User: How does a nanobody grip a surface crowded with lysines and arginines, broken up by hydrophobic patches and exposed backbone? The target is large ribosomal subunit protein eL24.

Target sequence: MEKRKCSFCGVAIEQGTGKLYARKDGTVFYFCSSKCQRNLNLGRIPRKVRWTEAGRKARGKAAK

Starting nanobody: QVQLVESGGGLVQAGGSLRLSCTASGRTSDIFNMAWFRQAPGKEREFLATVNWFYGNTYYMDSVKGRFTISRDKGKNTVYLQMDSLKPEDTAVYYCTAIELSRRRTRYWGQGTQVTVSS

Backbone model:
Amino acid sequence: MEKRKCSFCGVAIEQGTGKLYARKDGTVFYFCSSKCQRNLNLGRIPRKVRWTEAGRKARGKAAK
Amino acid sequence: QVQLVESGGGLVQAGGSLRLSCTASGRTSDIFNMAWFRQAPGKEREFLATVNWFYGNTYYMDSVKGRFTISRDKGKNTVYLQMDSLKPEDTAVYYCTAIELSRRRTRYWGQGTQVTVSS
């Protein structure tokens, strides 16, 4: 069972939960919550947001 | 601006394998997804597979699922398409794309690389 990560915050999403959006133009998003979907739709960049996995890695806090 | 350069295309016999590469350069920090498309002569471009750049999720269209594998190496800004069990109907120009998550939501395209599968 492979867990997919939220496209915005990076948390693992259990199989059968969350929201998948897939378009024929190759745009594919997985969201753990409406909050992450709204953040991405507003144009926020995950690496610039402190509470995402990408944001923590950008600040050098990816360990643990 | 993001530039994409594909490589690895060529002529292969049916049942064979090829691995395509696509290297991104320029303003790559905001790339969200990279994907592969193909276009056979006289047909519309067909989406094949995509990978989320930072978190690694993959998605495949049914036409290639089980035969093609997308992967990426973030350290090299490169996405790969491993193509196995190739068929003559896979003959096409293969294009790499990248989607930048900005207010413009810009999609960038590579020049394409020819894959020819002979019977």

Model: It can pair charges, cover nonpolar side chains and hydrogen-bond to backbone. All structures and binding effects here are computed predictions, not measurements. Numbering is sequential along each chain, not an antibody scheme.

User: The first candidate combines F54E in CDR2 with I99R in CDR3. Phe54 rests on target Ala54, and Ile99 on target Thr27. What happens?

Model: The pair is predicted to strengthen binding and becomes the running best. Glu54 still touches target Ala54 and adds a salt bridge to target Lys57, while Arg99 hydrogen-bonds to Thr27. Either polar contact could explain the gain.

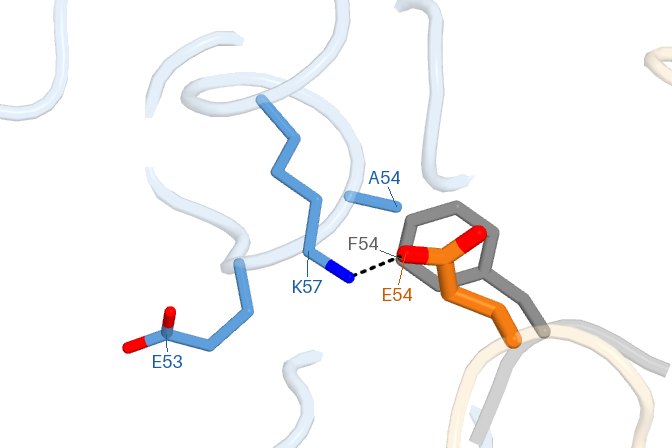
F54E beside target Glu53, Ala54 and Lys57, with the old side chain gray, the new orange and the target blue. Dashes in these pictures mark polar contacts in a single prediction; a bond that most other predictions lack is treated as absent in the text.

User: What about S102T in CDR3, where serine makes no lasting contact?

Model: It scores level with the running best, so serine stays. Threonine only grazes target Ile45, probably too lightly to matter.

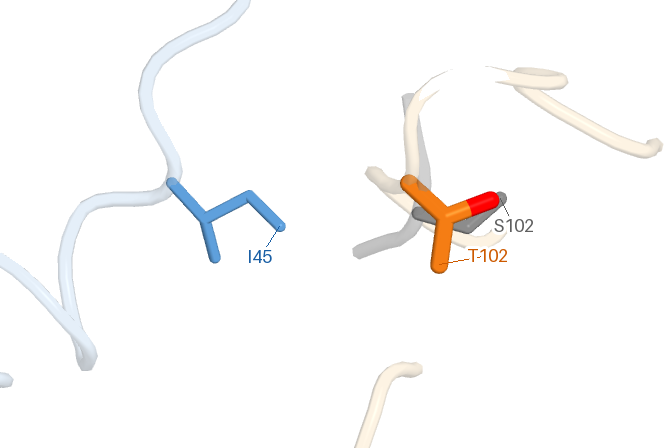
S102T with target Ile45.

User: And R105Q? This CDR3 arginine just brushes target Leu40.

Model: Predicted binding is essentially unchanged, and arginine stays. Glutamine brushes target Phe29 instead, suggesting the charge matters little here.

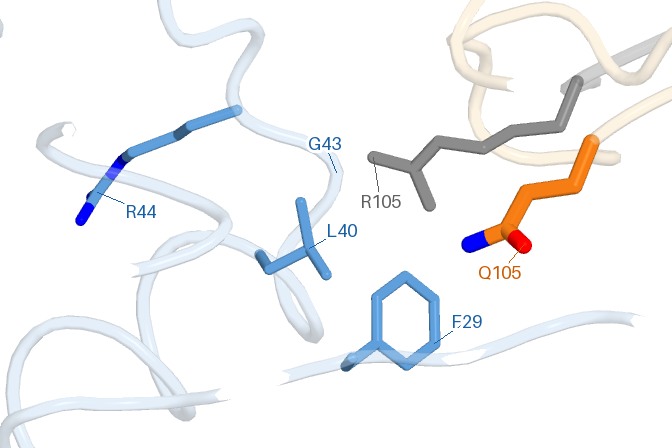
R105Q with target Phe29, Leu40, Gly43 and Arg44.

User: Next are E54F and Y55F. Glu54 touches target Ala54 and pairs with Lys57. Tyr55 lies against the target's Lys5–Gly10 loop, Glu53 and Ala54, hydrogen-bonding to the Phe8 and Ala54 backbone.

Model: This candidate scores far below the running best, with no reliable docking arrangement. The starting design accommodates Phe54, so suspicion falls on the lost tyrosine hydroxyl, though that change is not isolated.

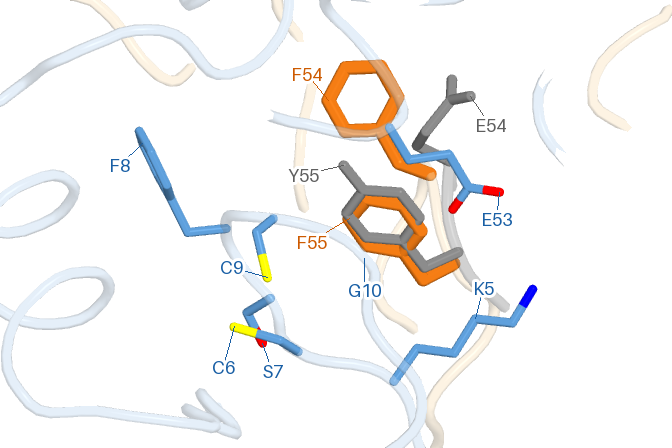
Y55F and E54F with target Lys5 through Gly10 and Glu53.

User: How does N57Y fare? Asn57 in CDR2 touches target Arg4, Lys5 and Tyr30 and hydrogen-bonds to the Lys5 backbone.

Model: It is predicted to weaken binding sharply, leaving the placement uncertain. A bulky ring may not fit so near the target's backbone.

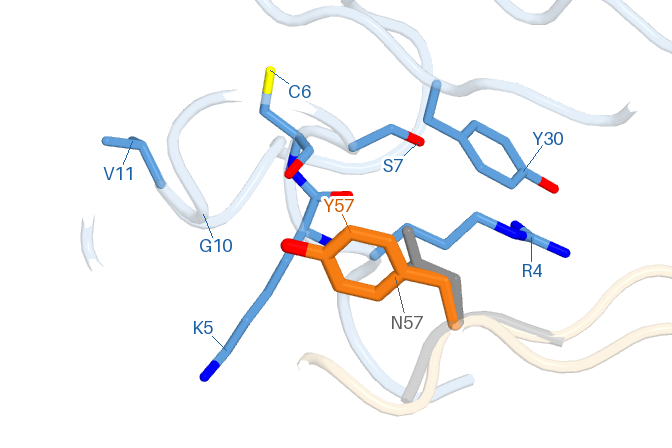
N57Y overlaid on the earlier pose, with target Arg4, Lys5, Ser7 and Tyr30.

User: Take E54D with L101Y. Glu54 has its contacts with target Ala54 and Lys57, and Leu101 in CDR3 skims target Ile45, Pro46 and Arg47.

Model: Together they score about the same, and neither is kept. Asp54 pairs with target Arg47 instead, and Tyr101 settles against Leu40, Ile45 and Pro46. Both may be tolerated, or their effects may cancel.

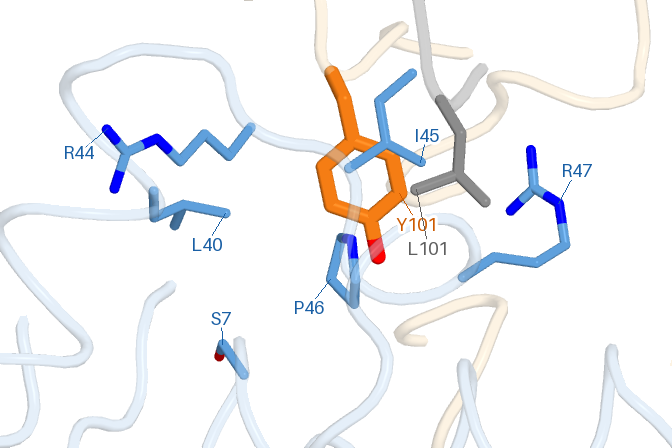
L101Y with target Leu40, Ile45, Pro46 and Arg47.

User: What does S102G do, removing a side chain with no stable contact?

Model: It is predicted to boost binding and joins the running best. Gly102 only grazes target Gly43, so contacts don't explain the gain. Glycine may let CDR3 bend more comfortably.

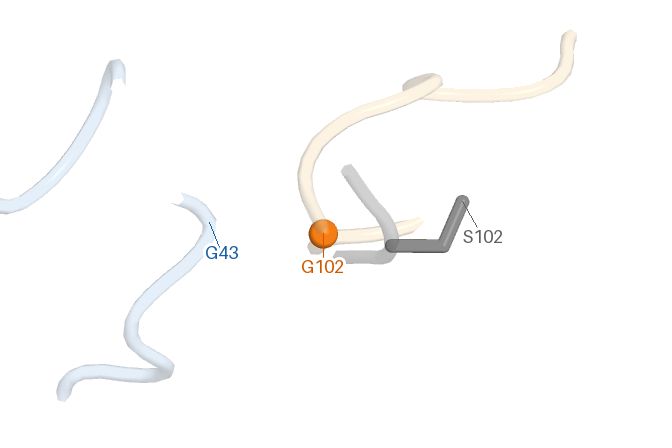
S102G near target Gly43, with the earlier binder overlaid on the new pose.

User: Consider T50L and R107V. Thr50 in CDR2 sits against target Val28, and Arg107 in CDR3 hydrogen-bonds to the target's Asp25 backbone.

Model: The combination scores below the running best. Leu50 still meets Val28, and binder Asn33 gains a bond to that residue's backbone, but Val107 loses steady contact. The missing arginine bond or leucine's bulk could be responsible.

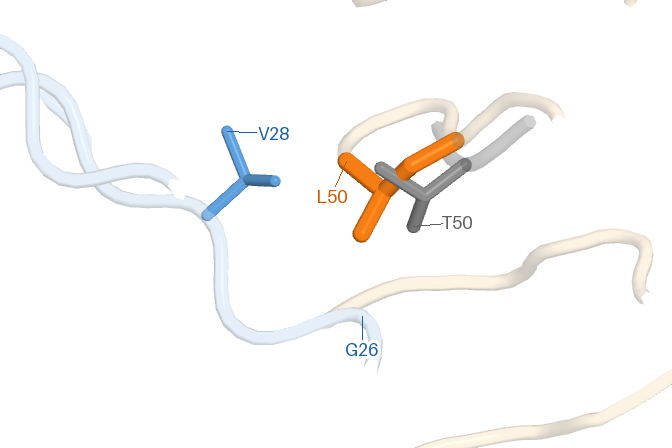
T50L with target Gly26 and Val28.

User: And D30E with Y55L? Asp30 in CDR1 forms a salt bridge with target Arg47, and Tyr55 spans the target's cysteine loop and Ala54.

Model: They are predicted to diminish binding greatly. Glu30 loses the bridge, and Leu55 reaches only target Lys5 and Ser7, without tyrosine's hydrogen bonds. Binder Glu54 and Leu101 also lose packing, so the damage probably has several sources.

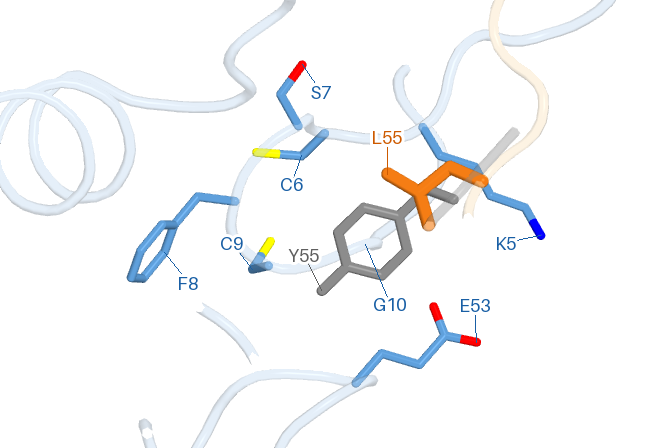
Y55L with target Lys5 through Gly10 and Glu53.

User: What about Y55N alone, putting a small polar group in place of the ring against that loop?

Model: It scores far below the running best and yields no dependable pose. Asparagine can hydrogen-bond but probably lacks tyrosine's reach and broad surface.

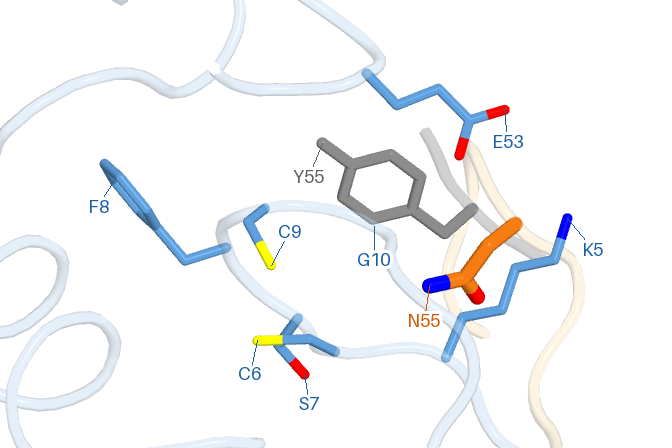
Y55N with target Lys5 through Gly10 and Glu53.

User: Now N57G. The asparagine touches target Arg4 and Lys5 and bonds to the Lys5 backbone.

Model: This is predicted to strengthen binding and is carried forward. Gly57 itself makes little contact, but the backbone of binder Tyr55 now bonds to target Lys5, and binder Thr58 bonds to the Lys3 backbone. Removing the side chain seems to let the two main chains meet.

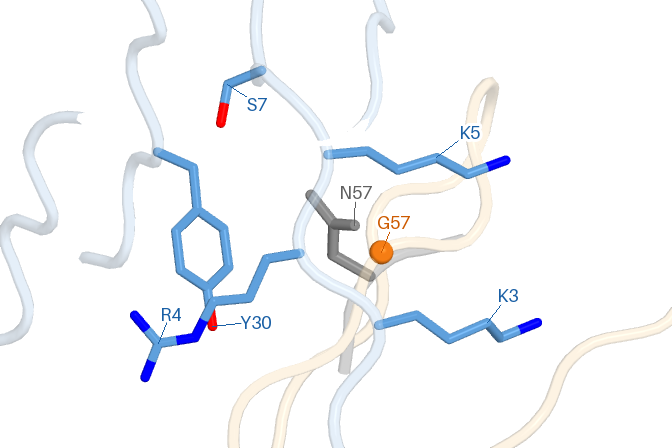
N57G with target Lys3, Arg4, Lys5, Ser7 and Tyr30.

User: What of G57D with R105M? Gly57 skims target Lys3 and Lys5. Arg105 now lies on target Phe29 and bonds to the Leu40 backbone.

Model: Binding is predicted to weaken. Asp57 gains a salt bridge to target Arg4 and a bond to the Lys5 backbone, and Met105 covers Phe29 and Leu40. However, binder Thr58 loses its Lys3 bonds and Glu54 its salt bridge, which may outweigh those gains.

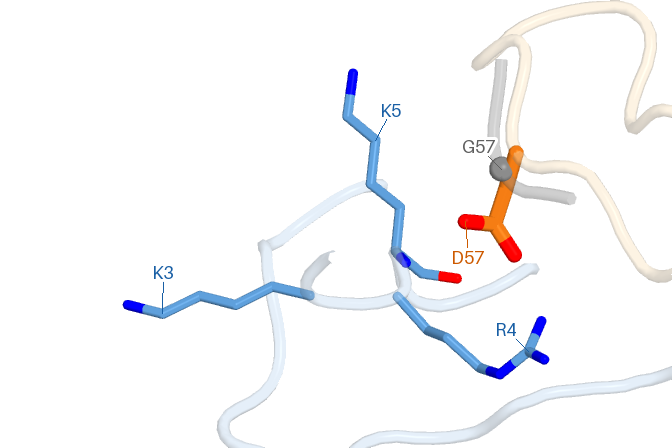
G57D with target Lys3, Arg4 and Lys5.

User: Then Y59H and R105F? Tyr59 in CDR2 covers target Leu20, Ala22 and Val28, while Arg105 contacts Phe29 and the Leu40 backbone.

Model: These score below the running best. His59 no longer reaches Leu20, and Phe105 touches Phe29 and Leu40 without the hydrogen bond. A smaller, more polar ring plausibly suits the Leu20 patch less well, but either substitution could contribute.

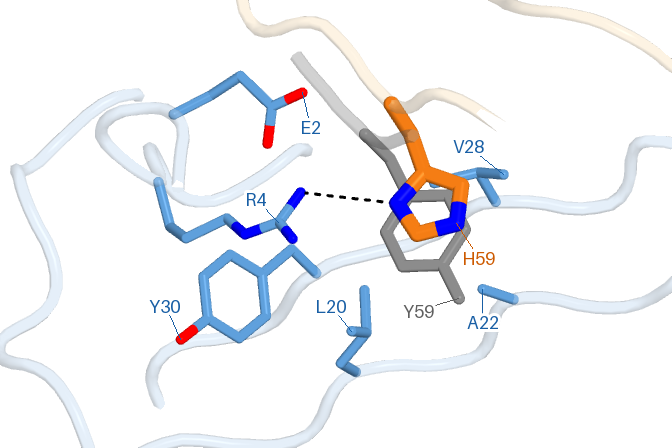
Y59H with target Leu20, Ala22, Val28 and Tyr30.

User: How about T58Y with G102H? Thr58 in CDR2 hydrogen-bonds to target Lys3 and Tyr30, and Gly102 grazes target Gly43 and Ile45.

Model: The pair is predicted to diminish binding severely. Tyr58 keeps the main-chain bonds but loses threonine's side-chain bond to Lys3, and His102 only skims Ile45. Binder Phe32 leaves target Ser7 and Leu40, and Leu101 leaves Ile45, suggesting that added bulk shifts the loops.

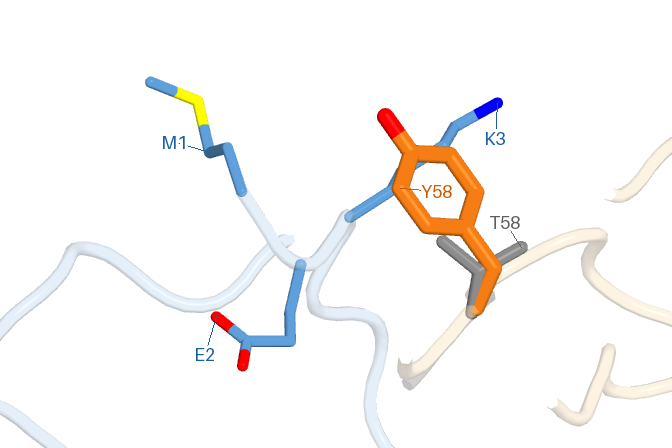
T58Y with target Met1, Glu2 and Lys3.

User: What about N33D and Y59F? Asn33 in CDR1 currently has no lasting contact, and Tyr59 covers target Leu20, Ala22 and Val28.

Model: This candidate scores above the running best and replaces it. Phe59 covers the same patch, while Asp33 just brushes Val28. Binder Arg99 now bonds to the target's Val28 backbone, and Arg107 switches from the Asp25 backbone to that of Gly26. A less polar ring may suit the patch, or aspartate may orient the arginines; the two can't be separated.

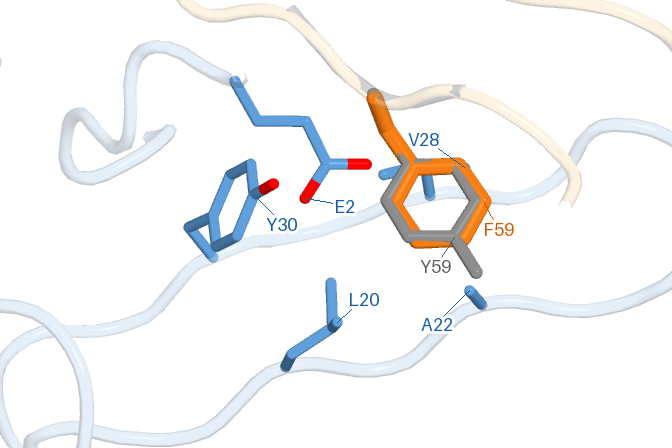
Y59F with target Leu20, Ala22, Val28 and Tyr30.

User: And G57D with E100D? Gly57 lightly touches target Lys3 and Lys5, and Glu100 in CDR3 has no steady partner.

Model: They are predicted to weaken binding. Asp100 finds no partner either. Asp57 again pairs with target Arg4, while binder Thr58 trades its Lys3 and Tyr30 bonds for one to Arg4. The recurring pattern suggests that aspartate disturbs the backbone pairing.

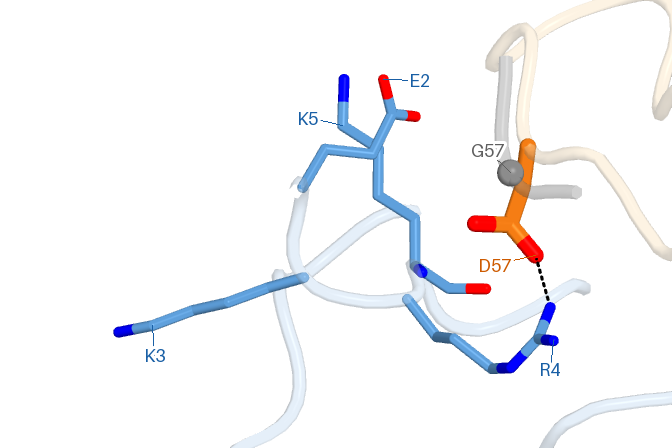
G57D with target Glu2, Lys3, Arg4 and Lys5.

User: What happens with D33Q and E54N? Asp33 brushes target Val28, and Glu54 rests on target Ala54.

Model: The candidate scores far below the running best. Gln33 bonds to the Val28 backbone, but Asn54 loses contact. Binder Ser29 also loses its bond to target Arg47, and binder Lys65 its salt bridge to Glu2. Removing two negative charges may be costly against so basic a target.

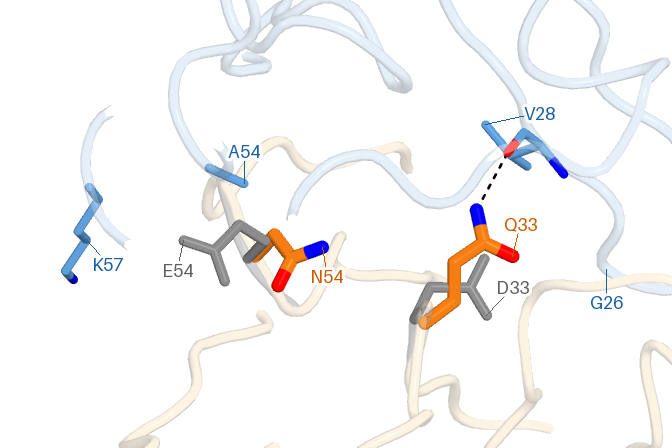
D33Q and E54N with target Gly26, Val28, Ala54 and Lys57.

User: Which design is best overall?

Model: The one carrying N33D, F54E, N57G, Y59F, I99R and S102G. It scores far above the start, with a confidently predicted interface.

Final sequence: QVQLVESGGGLVQAGGSLRLSCTASGRTSDIFDMAWFRQAPGKEREFLATVNWEYGGTFYMDSVKGRFTISRDKGKNTVYLQMDSLKPEDTAVYYCTARELGRRRTRYWGQGTQVTVSS

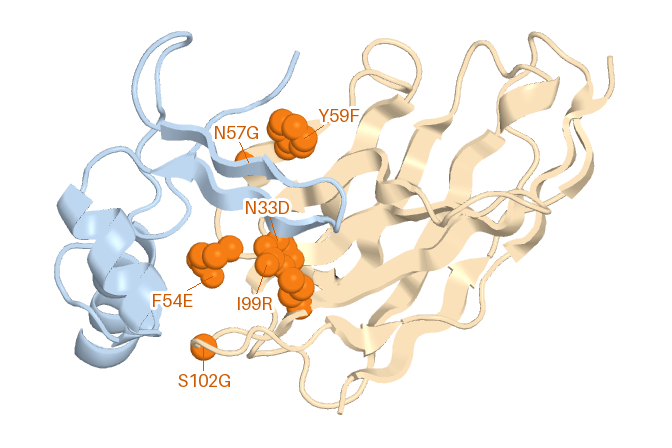
The final complex, with the target pale blue, the binder pale orange and substituted side chains as orange spheres.

User: So what does this target want from a binder?

Model: The predictions favor tyrosine at binder position 55, lying along the target's cysteine loop and bonding to backbone. Glycine at 57 and threonine at 58 support main-chain pairing near target Lys3, and glycine also suits 102. Phe59 covers the Leu20, Ala22 and Val28 patch, while Phe32 meets target Ser7, Phe29 and Leu40.

They also favor acidic residues at binder positions 30, 33 and 54, and arginines at 99 and 107 reaching the target's Gly26–Val28 strand, though that evidence comes from paired substitutions. The things to avoid are replacing Tyr55, adding bulk at 57 and probably at 58 or 102, and gaining a salt bridge at the expense of backbone hydrogen bonds.